Substitutions in a minibinder against LptC

The target is the LPS export ABC transporter periplasmic protein LptC from Flavobacteriaceae: MQKYKLHIIKNSVIALAMTLFFACKSNLEDVKQLSMSANDPVGISDSINVKYTDSGRLAANLISPKMYDYSNREFAFSEFPDGVVLHLYDDKNAQTTIISDYAIIYNNTDLIDLRGNVIAATPTKDTLFADQLYYDQSKEWLFTNRPATYRSKGYVTSGNGFDSDKDFKKAEILGVTGQFAVQE

The starting binder has 70 residues: MSPWEEFQRMTPDEQEDAVREAYRVLRELLGEAQQAGDTAAAELLQEMLDALGEFFVLLKIEHKRQEAAQ

Folding the sequences together gives this model.
């Protein structure tokens, strides 16, 4: 590909992002309102321990003390006010564990919004600390634009964003604010 | 045709991929602004990334509503 074609694509993406940012301010308020709304739930469940299998193999395990079901809303969601522990398993049954103080699952979507003291740890002990983390199941994409710190390969890196695949093979801190070598 | 009209003509999957690509581009620009010590640009880019993430949530919800209407 020629350099000009890449430059044109990058500029077009920036223009789209600016347009989306300005065109959707009221929609952003609606999303905020949805995630913060407090009406009576349809149901309340205690001691959640849900196992998801794929092709006869354990793919994920969600554990939480409490879930509020708001499937009666136009924008239905489930809320986990007392936190979650989410175990994700790869094709070799290696476990990545993600914990948070709070979570929202937007019902009928493949998007999970994890909030508050988010900690994710891989089987190789690579560890993410973040204020918030999105997980998109269909794209297998972990991301945040909030402060995050990532410990891996003898370094602790802090920044204002994180992007990764679900297995942390392509993990990256963005907007780096600090980096330190450490000994374990 | 405006960028918004072009976006609206995309399929749901294309729209989601476009937002993901926009997120990637803005994060690269944020990294460049941080390296250059351009704090004003970095702050703006962080705000844009926050808004884009929340827009992605709205987009996912709307796409699910469209599926249910079929």
């Amino acid at each position: 590909m020629q350099k000009y074609k890449l430059h044109i694509i990058k500029n077009s993406v920036i223009a789209l992002a600016m347009t989306l940012f300005f065109a959707c301010k009221s929609n952003l308020e609606d999303v905020k309102q949805l995630s913060m709304s407090a009406n009576d739930p349809v149901g309340i469940s205690d001691s959640i321990n849900v196992k998801y299998t794929d092709s006869g193999r354990l793919a994920a395990n969600l554990i939480s003390p409490k879930m509020y079901d708001y499937s009666n809303r136009e924008f239905a969601f489930s809320e986990f006010p007392d936190g979650v522990v989410l175990h994700l398993y790869d094709d070799k049954n290696a476990q990545t564990t993600i914990i948070s103080d709070y979570a929202i699952i937007y019902n009928n979507t493949d998007l999970i919004d994890l909030r508050g003291n988010v900690i994710a740890a891989t089987p190789t002990k690579d560890t993410l600390f973040a204020d918030q983390l999105y997980y998109d199941q269909s794209k297998e994409w972990l991301f945040t634009n909030r402060p995050a710190t990532y410990r891996s390969k003898g370094y602790v890196t802090s920044g204002n964003g994180f992007d990764s695949d679900k297995d942390f093979k392509k993990a990256e801190i963005l907007g780096v604010t600090g980096q330190f070598a450490v000994q374990e | 045709m405006s960028p918004w009209e072009e976006f609206q003509r995309m399929t749901p999957d294309e729209q989601e991929d476009a937002v993901r690509e926009a997120y990637r581009v803005l994060r690269e620009l944020l990294g460049e602004a941080q390296q250059a010590g351009d704090t004003a640009a970095a702050e703006l880019l962080q705000e844009m990334l926050d808004a884009l993430g929340e827009f992605f949530v709205l987009l996912k919800i709307e796409h699910k509503r469209q599926e249910a209407a079929q």

The site has a greasy helical stretch, including target Ala17, Leu20 and Phe21, and a region of strands and loops. There, target Tyr106, Leu111, Tyr134, Trp141 and Phe143 lie among polar residues such as Asp136, Asn145, Asp163 and Glu172. The binder's first helix meets the helical stretch, while its second and third reach both regions.

All structures and binding outcomes here are computational estimates, and none has been measured. Each candidate makes substitutions in the parent, the best binder so far.

1. How would E32A, in helix 2, change the interaction with the target? Result: Predicted binding hardly changes. Binder Glu32 forms a salt bridge with target Lys10, whereas alanine finds no lasting partner. That bridge therefore seems dispensable. The starting design remains the parent.

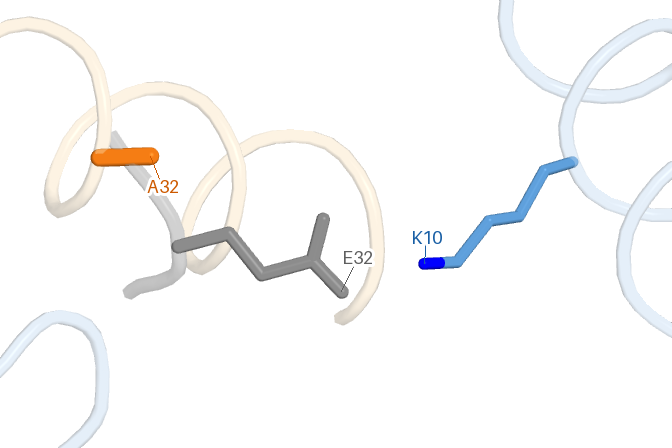
E32A is shown with target Lys10, with the old side chain in gray, the new one in orange and the target in blue. In every panel, a dashed line is a polar contact in that particular model; the discussion ignores those that don't recur across predictions.

2. If F7L/K60L were made, in helices 1 and 3, would binding suffer? Result: Yes, it is predicted to suffer. In the parent, Phe7 rests on target Leu16 and Leu20, while Lys60 pairs with target Asp110 and Asp136 and hydrogen-bonds to Ser138. Leucine shrinks the first side chain and removes the charge of the second. Either could matter, but the candidate cannot be placed reliably on the target. Neither substitution is kept.

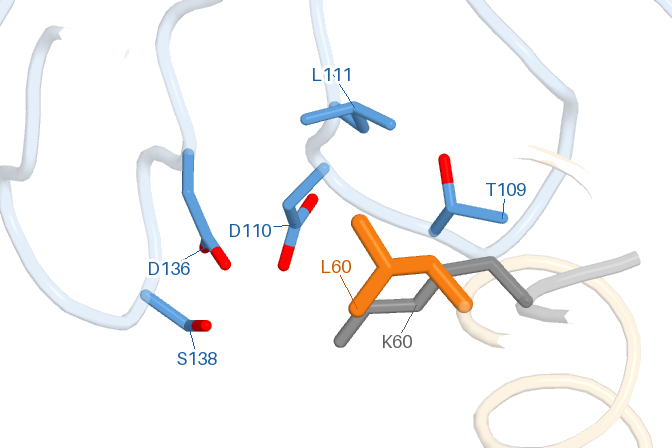
K60L is shown with target Thr109, Asp110, Leu111, Asp136 and Ser138.

3. Is binding impaired by K60R? Result: Not at all; predicted binding is greatly enhanced. Arginine keeps lysine's contacts with target Leu111, Asp136 and Ser138. It gives up the Asp110 bridge, but lies against target Thr109 and hydrogen-bonds to its backbone. Its broad guanidinium group probably suits this cluster of oxygen atoms better than a single amine does. Elsewhere, binder Arg24 gains a bridge to target Glu172, which may contribute. This candidate becomes the parent.

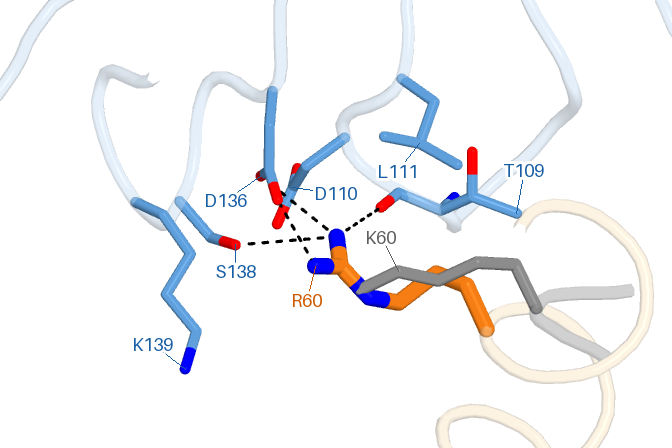
K60R is shown with target Thr109, Asp110, Leu111, Asp136, Ser138 and Lys139.

4. Does R27Q/A51I, in helices 2 and 3, compromise binding? Result: Yes, severely, according to the prediction. Gln27 still hydrogen-bonds to the target backbone but lacks arginine's salt bridge to target Asp163. Ile51 touches target Phe21 as alanine does, and the binder shifts its position. Lost charge pairing or added bulk could be responsible, and this pair cannot separate them. The parent stays.

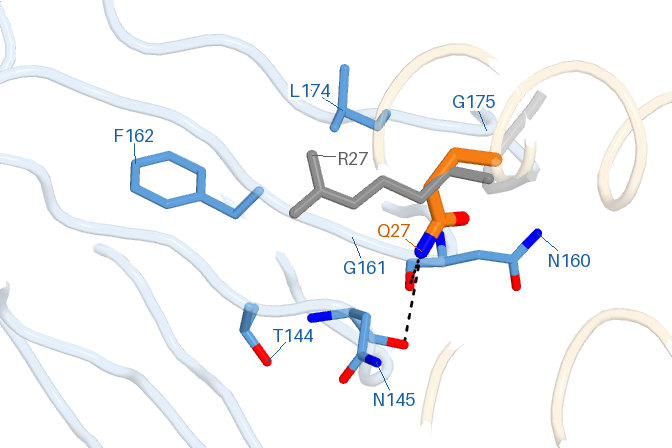
R27Q is shown with target residues including Thr144, Asn145, Asn160 and Leu174.

5. How should E16Y/Q34N, both in helix 2, rank against the parent? Result: About level in predicted binding. Binder Glu16 only grazes target Lys139, while tyrosine lies against Asp136, Lys139 and Trp141 and hydrogen-bonds to Asp136. Binder Asn34 preserves the hydrogen bond to target Asn160. The added contacts bring no evident net gain, and the pair is set aside.

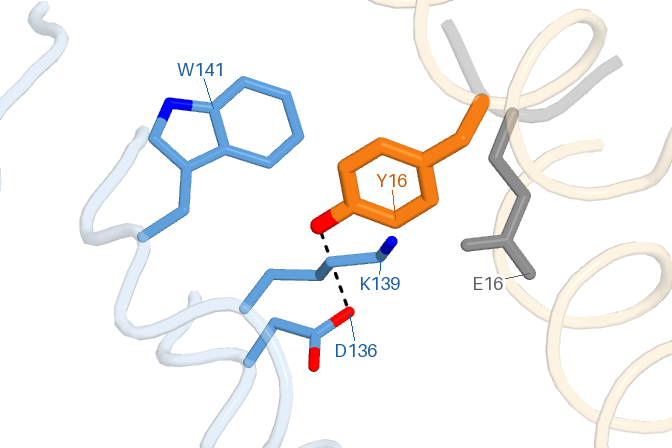
E16Y is shown with target Asp136, Lys139 and Trp141.

6. How would V57N, in helix 3, change the interaction? Result: It is predicted to weaken it sharply. Binder Val57 sits against target Tyr106 and Tyr134. Asparagine is similar in size, but its amide would probably shed water there without finding good partners. No dependable bound structure emerges to check this idea, and valine stays.

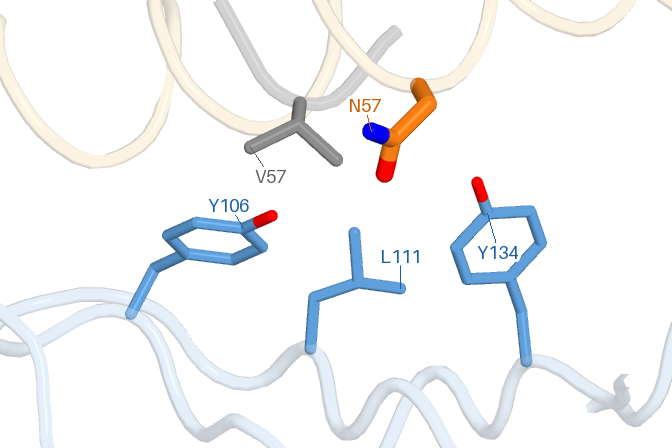
V57N is shown with target Tyr106, Leu111 and Tyr134.

7. If Y23K were made in helix 2, would binding suffer? Result: Yes, computed binding suffers badly. Binder Tyr23 covers target Trp141, Phe143 and Asn145. The candidate's placement is uncertain, but a plausible explanation is that this largely aromatic patch accommodates a charged amine poorly. The parent is unchanged.

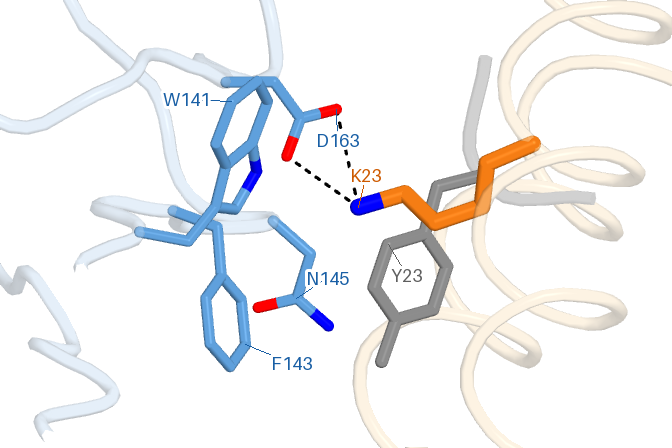
Y23K is shown with target Trp141, Phe143, Asn145 and Asp163.

8. Is binding impaired by L49R, in helix 3? Result: Yes, a large loss is predicted. Binder Leu49 leans on target Asn145 and hydrogen-bonds to it through its own backbone. Arginine has the same backbone, so its length or charge is the likelier problem, though the modelled complex is too uncertain to say. Leucine is retained.

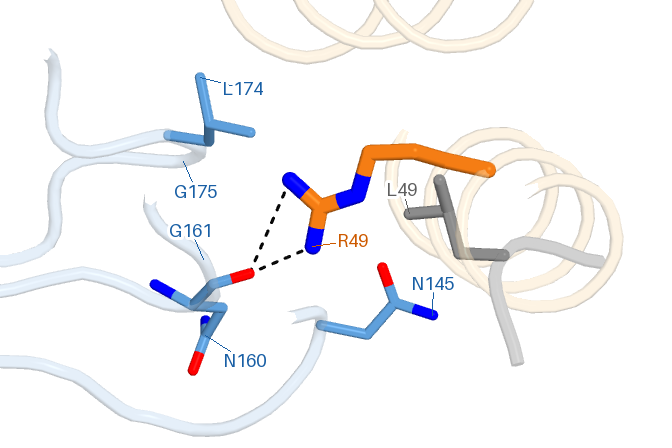
L49R is shown with target Asn145, Asn160, Gly161, Leu174 and Gly175.

9. Does R24K, in helix 2, compromise binding? Result: Yes, predicted binding is weaker. Binder Arg24 bridges to both Asp163 and Glu172 of the target. Lysine keeps the contact with target Leu174 but makes neither bridge. Positive charge alone appears insufficient without arginine's reach and forked tip, and Arg24 stays.

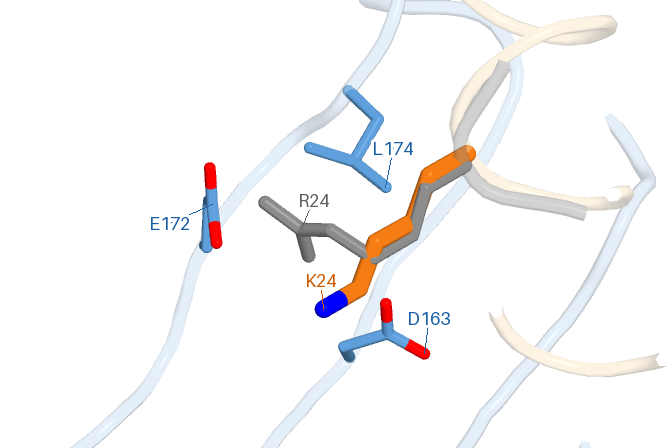
R24K is shown with target Asp163, Glu172 and Leu174.

10. Where should R24H rank against the parent? Result: Far below it in predicted binding. Histidine also touches target Leu174 and misses both acids. It is shorter than lysine and mostly neutral, which may explain the larger penalty. Again the parent stands.

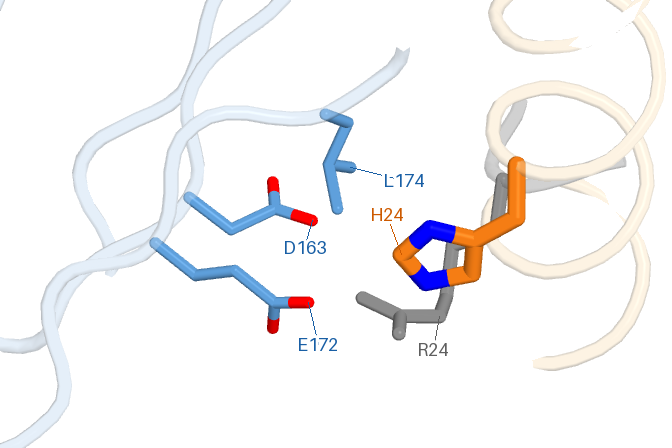
R24H is shown with target Asp163, Glu172 and Leu174.

11. How would L26V, in helix 2, change the interaction? Result: It is expected to weaken it greatly. Binder Leu26 meets Ala17 on the target helix, and with valine no trustworthy arrangement is found. Valine is shorter and, being branched near the backbone, less comfortable in a helix, so either packing or helix stability could suffer. Leucine remains.

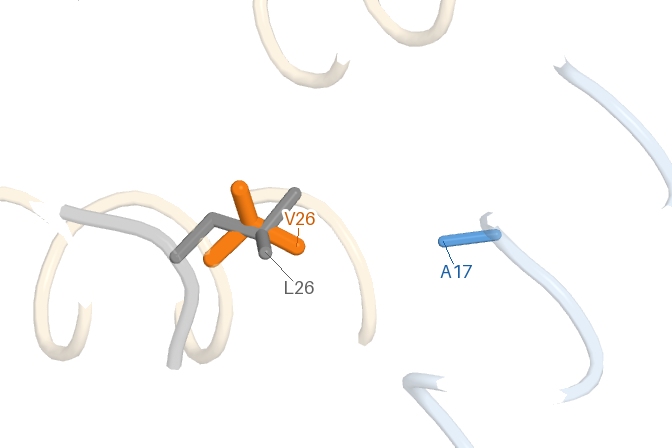
L26V is shown with target Ala17.

12. If E54K were made in helix 3, would binding suffer? Result: Yes, modelled binding declines. The side chain moves from target Leu28 to Val31. Elsewhere, binder Leu49 loses its hydrogen bond to target Asn145, and binder Leu52 loses touch with target Ala17. Glu54 has no salt bridge to the target to lose, so the cost may be indirect. The substitution is dropped.

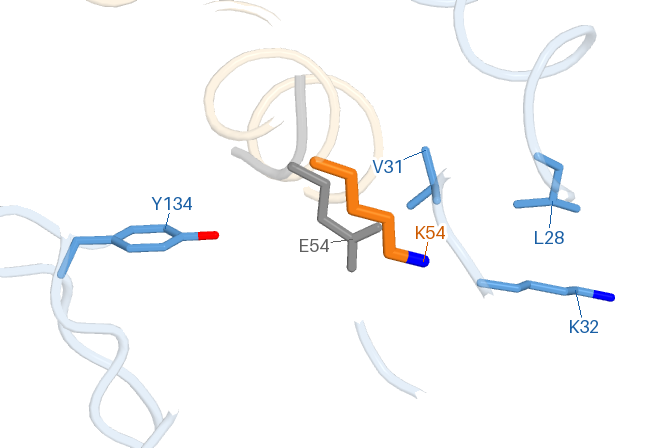
E54K is shown with target Leu28, Val31, Lys32 and Tyr134.

13. Is binding impaired by Q46R, in helix 3? Result: No, it is predicted to improve. Binder Gln46 hydrogen-bonds to the backbone of target Asn145, whereas arginine lies against target Arg146, bringing like charges together. Binder Leu49 also loses its backbone hydrogen bond. Arginines can stack, but these contacts do not clearly explain the gain. Q46R joins K60R in the parent.

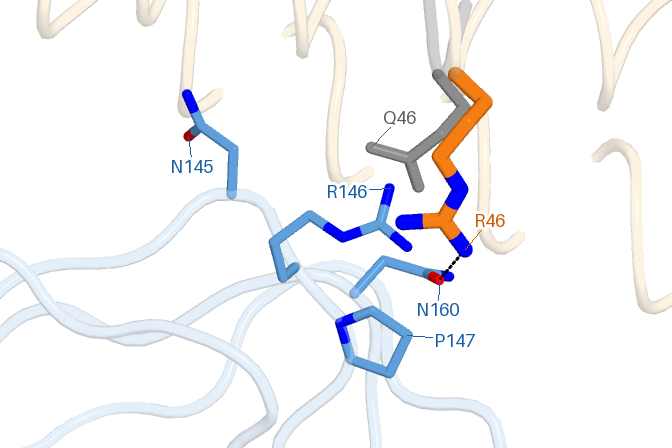
Q46R is shown with target Asn145, Arg146, Pro147 and Asn160.

14. Does Y23M/A41L, in helices 2 and 3, compromise binding? Result: It doesn't; it strengthens predicted binding. Met23 keeps tyrosine's contacts with target Phe143 and Asn145, and the hydrogen bond from binder Leu49 returns. Unlike lysine, methionine is uncharged, which may be why it is accepted here. Position 41 has no persistent target contact before or after, though leucine might affect the binder's own packing. Neither substitution can be credited alone, and both are carried forward.

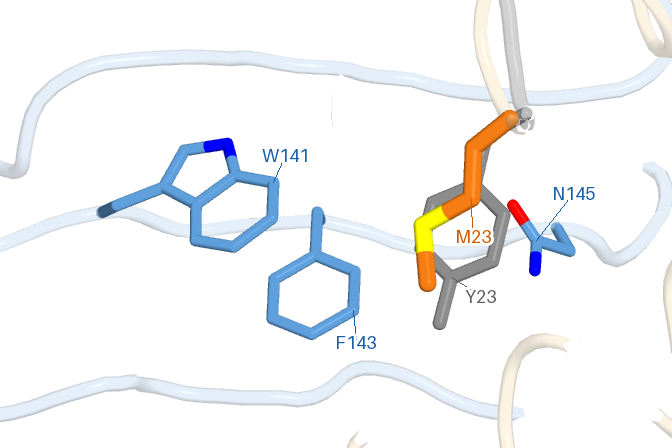
Y23M is shown with target Trp141, Phe143 and Asn145.

15. How should E47K, in helix 3, rank against the parent? Result: Roughly level in computed binding. Both side chains merely brush target Phe21, so the charge at this position probably matters little. The parent keeps Glu47.

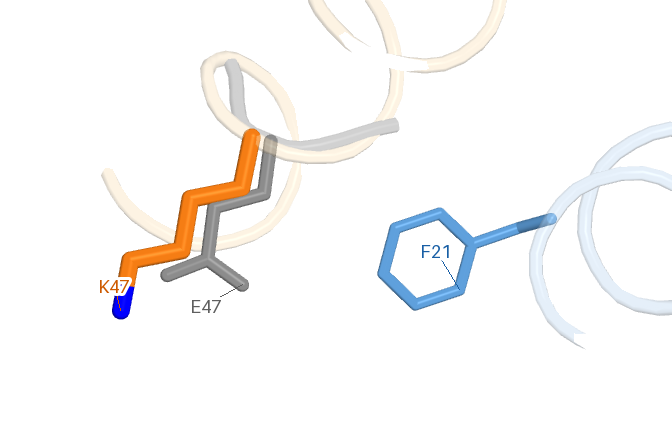
E47K is shown with target Phe21.

16. How would R20Y/R27A, both in helix 2, change the interaction? Result: The prediction suggests little change. Ala27 loses arginine's bridge to target Asp163 and its hydrogen bonds to Thr144 and Asn145. Meanwhile, where binder Arg20 simply rests on target Trp141, tyrosine hydrogen-bonds to both Trp141 and Asp163. One substitution may compensate for the other, or Arg27 may matter less than its contacts suggest. Neither is adopted.

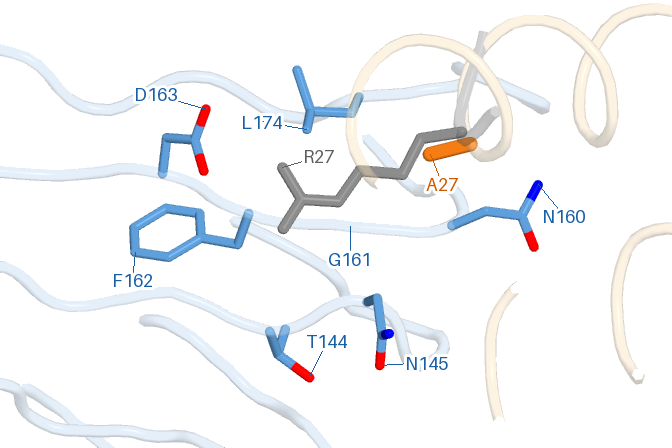
R27A is shown with target residues including Thr144, Asn145, Asn160, Asp163 and Leu174.

The best design carries Y23M/A41L/Q46R/K60R. Its interface is modelled with confidence, and it is predicted to bind far better than the starting design.

Its sequence is: MSPWEEFQRMTPDEQEDAVREAMRVLRELLGEAQQAGDTALAELLREMLDALGEFFVLLRIEHKRQEAAQ

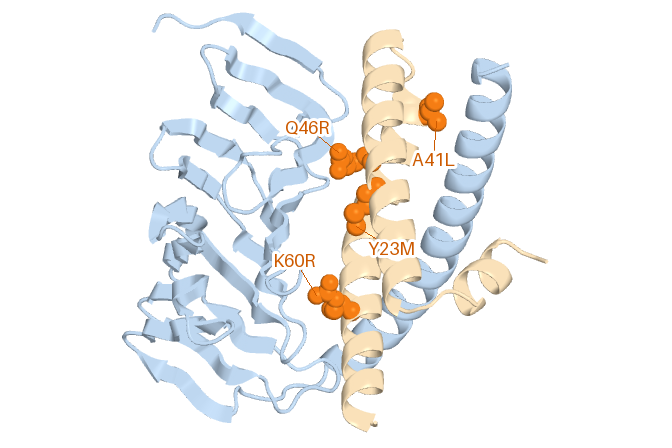
The final complex is shown with the target in pale blue, the binder in pale orange and the side chains that differ from the start as orange spheres.

What, then, does this target want from a binder? At its acidic patches, the predictions favor arginine over lysine: binder Arg60 for target Asp136 and the neighboring loops, and binder Arg24 for target Asp163 and Glu172. They also favor arginine at binder position 46, for less clear reasons.

For packing, they favor uncharged, hydrophobic binder side chains: valine at 57 against target Tyr106 and Tyr134, leucine at 26 against Ala17, leucine at 49 beside Asn145, and methionine or tyrosine at 23 against Phe143. Binder Phe55 and Phe56 also cover hydrophobic surface, though neither is tested, while positions 32 and 47 appear tolerant.

The predictions argue against positive charge at binder positions 23, 49 and 54, a polar amide at 57, and shorter side chains at 24 and 26. The pairs F7L/K60L and R27Q/A51I are disfavored too, without either member of a pair being singled out.